# Side-chain swaps in an antibody Fv directed at ribosomal protein uL23

The binder covers a largely hydrophobic surface of large ribosomal subunit protein uL23 from Caldivirga maquilingensis, formed by the target's leucine-rich C-terminal end, a stretch near its N-terminus and neighbouring helices. All structures here are computed, and every stated effect on binding comes from a calculation on the interface rather than from a measurement.

Target sequence: MSTQPIITRFVLTEKAIRLAEKENTLTIVVPRSVNKKVIKDYVEKAYKVKVIDVRTLITMEGEKKAYVRLSSENNAIELLTNLGLL

Starting design: VH: QVQLQQSGPRLVRPSQTLSLTCAISGDSVDNENRFWSWIRQSPSRGLEWLGRTGYLAFWMNDYAVSVKSRITVNPDTSRNQFTLQLNSVTPEDTALYYCARDPRPSPSSKKGVKFYWGQGTLVTVSS VL: QSALTQPASVSGSPGQSITISCTGTSSDGGRLYRVNWYQQHPDKAPKVLLYEVNKRPSGVSSRFSGSKSGNTASLTISGLQAEDQADYHCSSIIIDENWVFGGGTKLTVL

Computed backbone of the complex, before any changes:
Amino acid sequence: MSTQPIITRFVLTEKAIRLAEKENTLTIVVPRSVNKKVIKDYVEKAYKVKVIDVRTLITMEGEKKAYVRLSSENNAIELLTNLGLL
Amino acid sequence: QVQLQQSGPRLVRPSQTLSLTCAISGDSVDNENRFWSWIRQSPSRGLEWLGRTGYLAFWMNDYAVSVKSRITVNPDTSRNQFTLQLNSVTPEDTALYYCARDPRPSPSSKKGVKFYWGQGTLVTVSS
Amino acid sequence: QSALTQPASVSGSPGQSITISCTGTSSDGGRLYRVNWYQQHPDKAPKVLLYEVNKRPSGVSSRFSGSKSGNTASLTISGLQAEDQADYHCSSIIIDENWVFGGGTKLTVL
Repeated sequence: MSTQPIITRFVLTEKAIRLAEKENTLTIVVPRSVNKKVIKDYVEKAYKVKVIDVRTLITMEGEKKAYVRLSSENNAIELLTNLGLL
Repeated sequence: QVQLQQSGPRLVRPSQTLSLTCAISGDSVDNENRFWSWIRQSPSRGLEWLGRTGYLAFWMNDYAVSVKSRITVNPDTSRNQFTLQLNSVTPEDTALYYCARDPRPSPSSKKGVKFYWGQGTLVTVSS
Repeated sequence: QSALTQPASVSGSPGQSITISCTGTSSDGGRLYRVNWYQQHPDKAPKVLLYEVNKRPSGVSSRFSGSKSGNTASLTISGLQAEDQADYHCSSIIIDENWVFGGGTKLTVL
């Protein structure tokens, strides 16, 4: 039995990193079938953080991109560093 | 006692898929304190990080921009290994390929950090 | 071309200290995230000397030290010895490129 990951990748473009620094917001790509509640629950459980807002859009390439804002008790840049992404 | 043992073909034809395996002993591929990477080295481009996989509540993958359209790195917990698949190879993919274990950053760093590399596999892409 | 620039070569005499630079040149002002340094002798796999800018793995001599200022990371080798003659590589996470290696620096011990 395989488990499909909720997060397919982290977006680490200059814009995405600026959002993490300035707005405490992660940018991720998820399957199109995954809704905001699933994203919030997944991020909170996987990284032991509190999520205060999730916004999504479908890119020109057909991917679902999510912007996940963390509560002020958490730091998005620190999370990316602890995950080894930065 | 951690060892990374590489296996796979040493000659691959252009347009085919390059597949390499890195078998792990002394550690587990789903160890949350590790990333498992593929790196290659060639005279023309030097060292290139290709991608990695790691487990933290779910499997994460990161790939180098230069290969992300062609690469897959797959963990296999039942065999305790991880694989590299690189599609549509050309002679420019000829290189010495390494697998490696990278420690995940830890704020508390209670034990010495060790890095492990496989023995290397020279893969030639030619007709 | 790599987003990390290293000098092609450096040299020093036994007992001296030398420094090898690694400078980011990417669109984000060349920021360096998570800098590693590697030593590579001919026909051998790279060996990690430093990680996270200035941390040494077990078994690496304290003669190797690292620092970062602005967009430039530096590896310093003090008390230079003949066996230090090797290629030295840096790597870092670069925005929009993920992990990148520098082009490498050949160190010659005179």

The binder is an antibody Fv whose heavy chain (HC) and light chain (LC) are each numbered sequentially. At the start, HC Leu56 and Phe58 lie against target Tyr47 and nearby hydrophobic residues, while HC Phe35, Arg52, Arg104 and Pro105 meet the target segment from Asn82 to Gly84. LC Tyr33, Arg34 and Ile93 gather around target Leu86, and LC Arg31 forms a salt bridge with target Glu21. Each variant is made from, and compared with, the running best, initially the starting design.

Variant 1. With HC Ser109Lys and LC Tyr33Leu/Ile95Phe, predicted affinity decreases. In the starting design, LC Tyr33 rests against target Leu86 and LC Ile95 against target Thr13, Glu14 and Ile17, whereas HC Ser109 has no stable contact. The variant yields no reliable pose, so its contacts are unknown and the loss cannot be assigned to one swap.

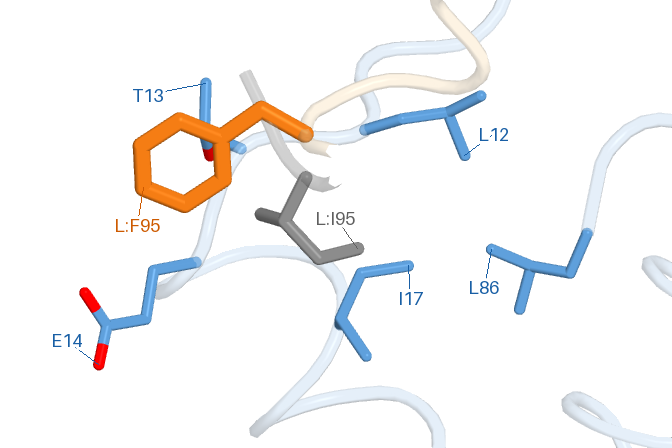
LC Ile95Phe is overlaid on the earlier pose, with the old side chain gray, the new one orange, and target residues including Thr13, Glu14 and Ile17 blue. These views use one predicted model apiece and draw its polar contacts as dashes; some don't hold up in repeat predictions, and the text doesn't count them.

Variant 2. HC Trp59Phe leaves predicted affinity about the same. Neither aromatic side chain at this CDR-H2 position engages the target steadily. Elsewhere, LC Arg34 gains a hydrogen bond to the backbone of target Thr81, and HC Arg104 loses one to the backbone of target Asn82. The swap is not kept.

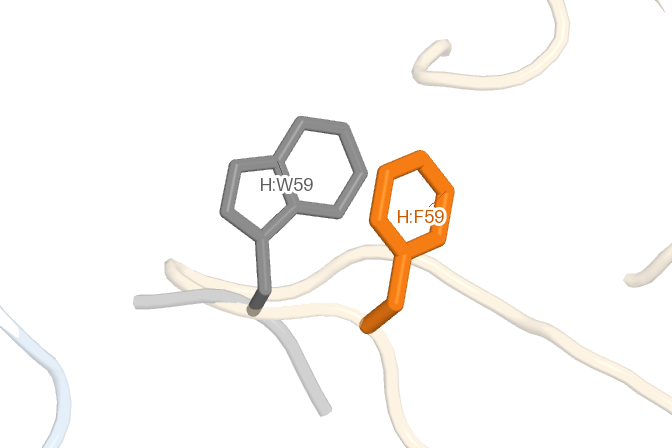
HC Trp59Phe is shown with no target residue close enough to draw.

Variant 3. The design with HC Pro107Asn is about as likely to bind as the running best, by the model. This CDR-H3 proline only grazes target Asn82, and the asparagine finds no lasting partner, which suggests that the position contributes little. Proline stays.

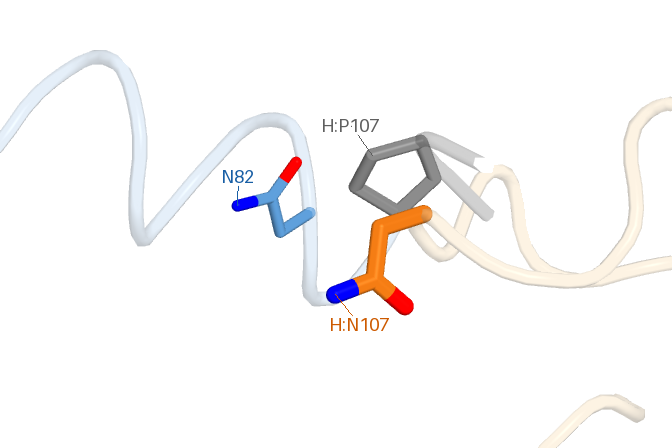
HC Pro107Asn is shown with target Asn82.

Variant 4. Combining HC Leu56Asn with LC Arg31Tyr/Arg34Tyr gives a design expected to be a weaker binder. The swaps put a polar amide where leucine touched target Tyr47 and Leu83, remove the charge that paired with target Glu21, and replace a neighbour of target Leu86. Any of these could matter, and there is no dependable pose to distinguish them.

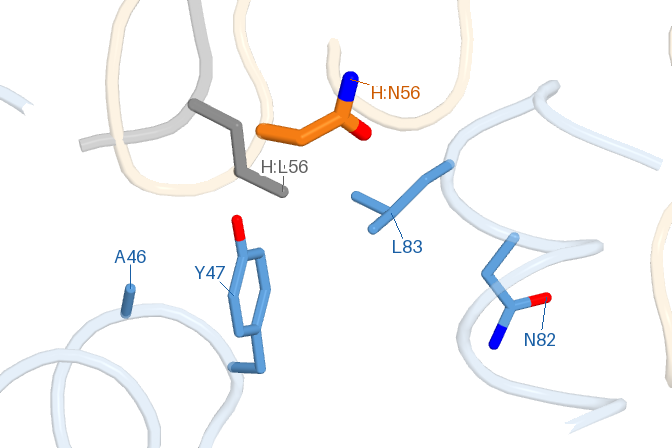
HC Leu56Asn is shown with target Ala46, Tyr47, Asn82 and Leu83.

Variant 5. With LC Tyr33Met alone, the Fv is predicted to bind more weakly. The CDR-L1 tyrosine lies against target Leu86, and the methionine variant cannot be placed with confidence. A flat, rigid ring may support that leucine better than a flexible chain does, although the lost hydroxyl could also count.

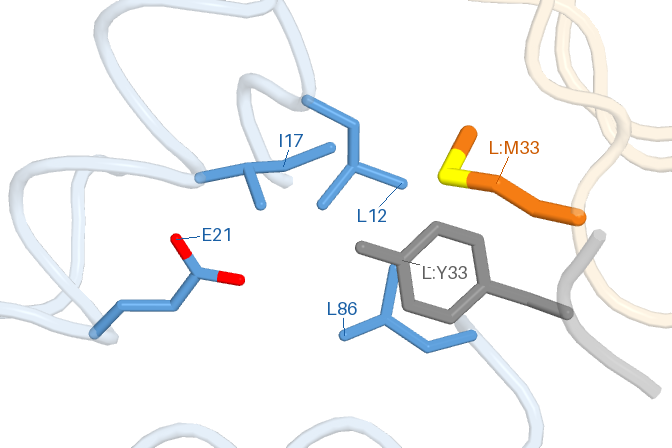
LC Tyr33Met is shown with target Leu12, Ile17, Glu21 and Leu86.

Variant 6. LC Arg34Gln makes the design less likely to bind, by the model. This arginine also touches target Leu86, and no trustworthy pose emerges with glutamine. Since Leu86 ends the target sequence, arginine may suit it both through its long aliphatic stem and by holding a positive charge near the chain terminus.

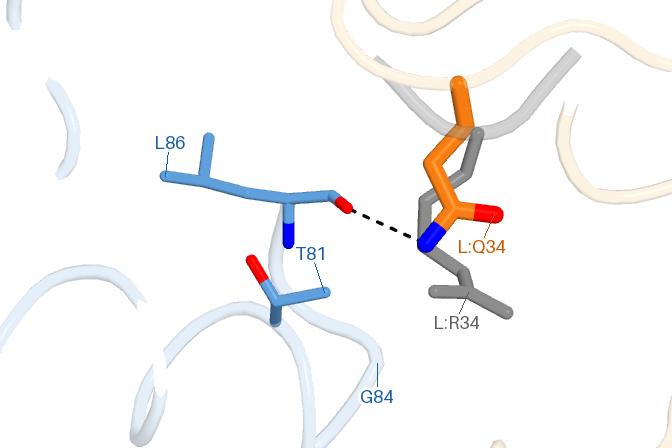
LC Arg34Gln is shown with target Thr81, Gly84 and Leu86.

Variant 7. For HC Arg52Leu with LC Tyr33Asn/Ile95Val, predicted affinity decreases. Leucine cannot reproduce the side-chain hydrogen bond from HC Arg52 to the backbone of target Gly84. The LC swaps remove the ring beside target Leu86 and shorten the side chain against target Thr13, Glu14 and Ile17. The new pose is uncertain, and the individual effects remain unresolved.

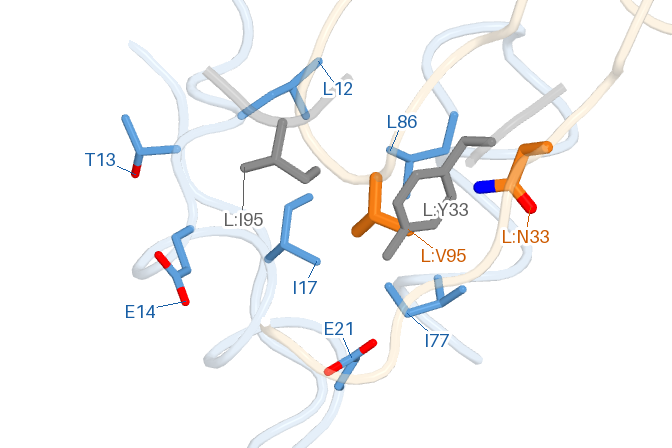
LC Tyr33Asn/Ile95Val is overlaid on the earlier pose, with target residues including Thr13, Glu14, Ile17, Glu21 and Leu86.

Variant 8. An Fv carrying HC Phe58Thr and LC Tyr33Ile/Asp96Val is predicted to bind more weakly. Threonine offers much less surface than the ring that met target Pro5, Ile7 and Tyr47, and target Leu86 loses its aromatic partner. Replacing LC Asp96 removes a like charge near target Glu14, but that aspartate also hydrogen-bonds to the Glu14 backbone. No pose is reliable enough to weigh these changes, and the starting design remains the running best.

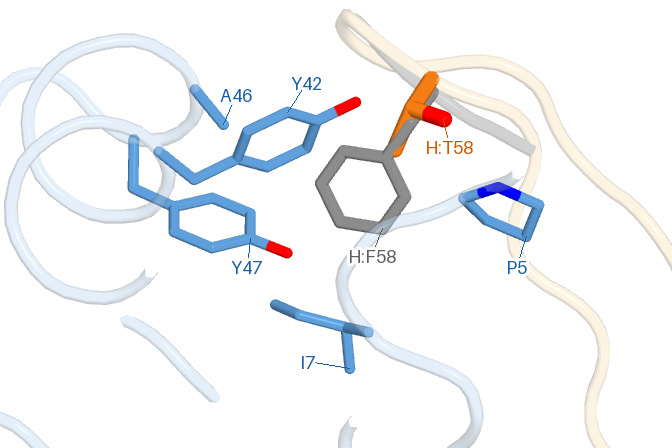
HC Phe58Thr is overlaid on the earlier pose, with target Pro5, Ile7, Tyr42, Ala46 and Tyr47.

Variant 9. With HC Leu56Ile, predicted affinity increases greatly. Leucine at this CDR-H2 position touched target Tyr47 and Leu83. Isoleucine sits among target Phe10, Leu83 and Leu85, and its backbone hydrogen-bonds to target Tyr47. HC Ala57 now also leans on that tyrosine, and HC Phe58 reaches target Thr8 and Arg9, although HC Arg104 loses its bond to target Asn82. Leucine and isoleucine are isomers, so shape is the probable cause: branching closer to the backbone appears to fit this hydrophobic cluster and seat the whole loop better. This variant becomes the running best.

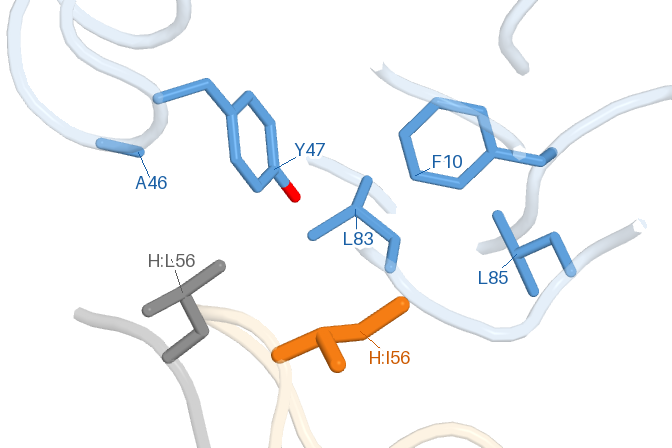
HC Leu56Ile is shown with target Phe10, Ala46, Tyr47, Leu83 and Leu85.

Variant 10. After HC Ala57Ser, the Fv is expected to bind about as tightly as before. Both small residues rest on target Tyr47 and hydrogen-bond through their backbone to target Tyr42, so the added hydroxyl seems to matter little. LC Tyr33 gains a hydrogen bond to target Glu21 without evident benefit. The running best is unchanged.

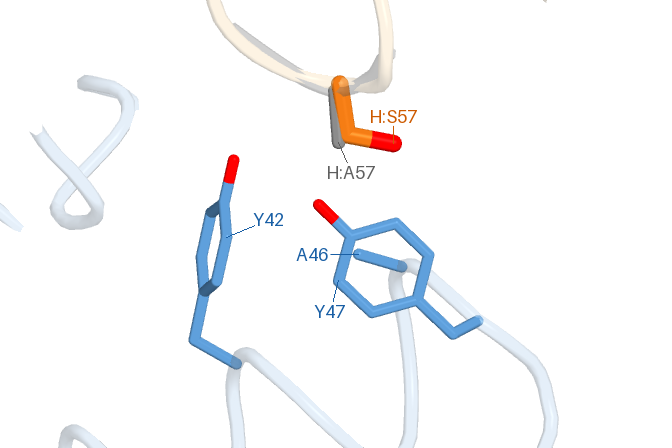
HC Ala57Ser is shown with target Tyr42, Ala46 and Tyr47.

Variant 11. HC Ile56Gly leaves the design far less likely to bind, by the model. Glycine has no side chain to place among target Phe10, Leu83 and Leu85, and the variant has no well-defined pose. Lost hydrophobic packing, perhaps with a more flexible loop, is the likely explanation. Isoleucine is retained.

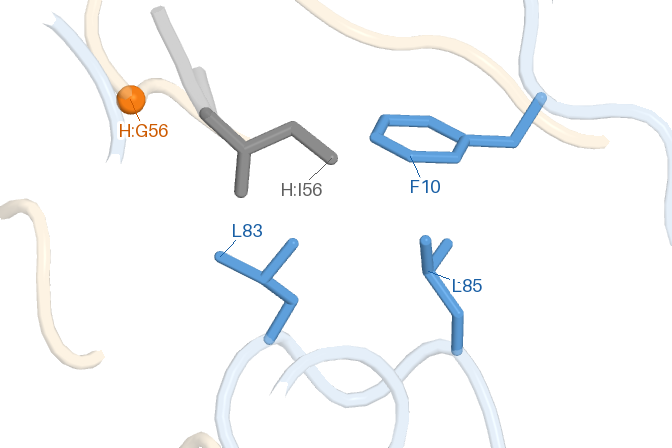
HC Ile56Gly is overlaid on the earlier pose, with target Phe10, Leu83 and Leu85.

Variant 12. The HC Ala57Ser/Ser106Asp/Phe115His design is predicted to bind more tightly. HC position 57 keeps its contacts, and the two CDR-H3 positions have no persistent target contact before or after. Elsewhere, HC Phe35 gains packing against target Leu85, HC Arg52 bonds to that residue's backbone, and HC Met60 meets target Phe10, while LC Ile95 leaves target Thr13. Because HC Ala57Ser alone was neutral, the gain seems to need one or both CDR-H3 swaps, possibly acting indirectly through loop conformation. All three swaps are carried forward.

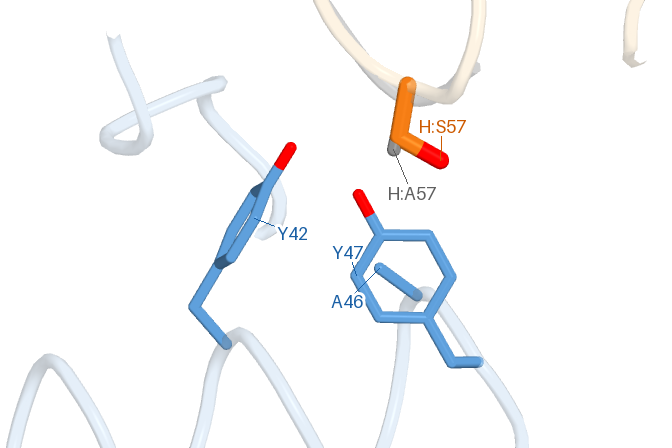
HC Ala57Ser, one of this variant's swaps, is shown with target Tyr42, Ala46 and Tyr47.

Variant 13. With HC Phe35Tyr/Phe58Leu/Met60Leu, predicted affinity decreases sharply. HC Phe58 spanned target Pro5 and Ile7 through Phe10, but leucine reaches only Pro5. HC Leu60 keeps target Phe10 and loses Leu85. HC Tyr35 also loses target Leu85, instead touching Leu83 and bonding to its backbone. Hydrogen bonds from HC Arg52, Ile56 and Ser57 to target Leu85, Tyr47 and Tyr42, respectively, disappear. New contacts from HC Arg104 to target Leu83 and LC Arg34 to target Thr81 do not compensate. CDR-H2 appears to loosen as a whole, though no single swap can be blamed, and none is kept.

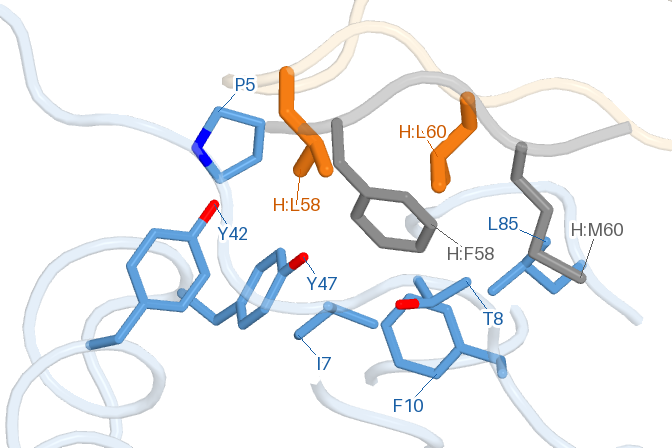
HC Phe58Leu/Met60Leu is shown with target residues including Pro5, Ile7, Thr8, Phe10 and Leu85.

Variant 14. HC Glu32Thr has no appreciable effect on predicted affinity. Neither residue at this CDR-H1 position makes a sustained contact with the target, which may be why removing the negative charge is tolerated. The running best keeps glutamate.

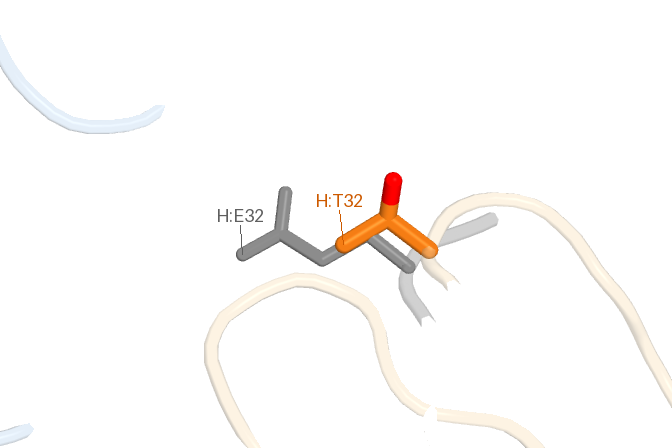
HC Glu32Thr is shown with no target residue near enough to appear.

Variant 15. With LC Asn54Ser, the Fv is expected to be about as strong a binder as the running best. This CDR-L2 position lacks a steady target partner with either residue. HC Arg104 regains its hydrogen bond to the backbone of target Asn82, to no clear advantage, and the swap is not carried forward.

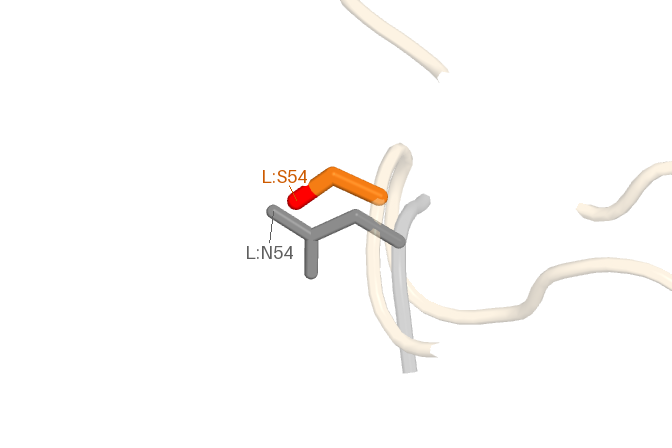
LC Asn54Ser is shown with no target residue within drawing distance.

Variant 16. LC Val53Ala gives a design expected to be a stronger binder. Neither valine nor alanine at this CDR-L2 position holds a contact with the target. The bond from HC Arg104 to the backbone of target Asn82 returns, but it also returned in variant 15 without benefit, so the contacts do not explain the gain. The swap is kept.

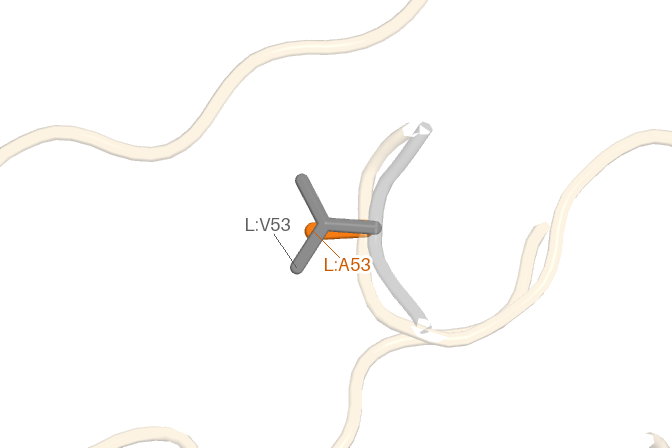
LC Val53Ala is shown with no target residue close enough to include.

The best design overall is variant 16, which carries HC Leu56Ile/Ala57Ser/Ser106Asp/Phe115His and LC Val53Ala. It is predicted to bind far more tightly than the starting design, with moderate confidence in the modelled interface.

Final design: VH: QVQLQQSGPRLVRPSQTLSLTCAISGDSVDNENRFWSWIRQSPSRGLEWLGRTGYISFWMNDYAVSVKSRITVNPDTSRNQFTLQLNSVTPEDTALYYCARDPRPDPSSKKGVKHYWGQGTLVTVSS VL: QSALTQPASVSGSPGQSITISCTGTSSDGGRLYRVNWYQQHPDKAPKVLLYEANKRPSGVSSRFSGSKSGNTASLTISGLQAEDQADYHCSSIIIDENWVFGGGTKLTVL

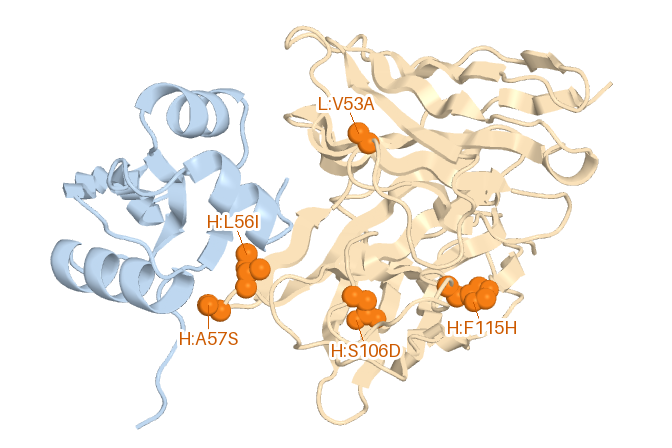
The whole final complex is shown with the target pale blue, the binder pale orange, and side chains that differ from the start as orange spheres.

Against this target, the predictions favor closely fitted hydrophobic side chains in CDR-H2. The clearest preference is for isoleucine at HC 56, against target Phe10, Leu83 and Leu85. Alanine or serine serves at HC 57, where the backbone bonds to target Tyr42. The favored design also retains HC Phe58 along the target's N-terminal stretch, HC Phe35 and Met60 against target Leu85, and HC Arg52 as a hydrogen-bond donor to the target's C-terminal backbone, although these four were changed only alongside other swaps.

On the LC, the predictions favor aromatic Tyr33 and long, positively charged Arg34 around target Leu86. The evidence is less direct for LC Arg31 opposite target Glu21, and for LC Ile95 and Asp96 near target Glu14. Swaps outside the contact surface are often neutral but sometimes help. The changes to avoid, by the model, are removing the side chain at HC 56 or reverting it to leucine, replacing HC Phe35, Phe58 and Met60 together, and giving up the LC tyrosine or arginine that flanks target Leu86.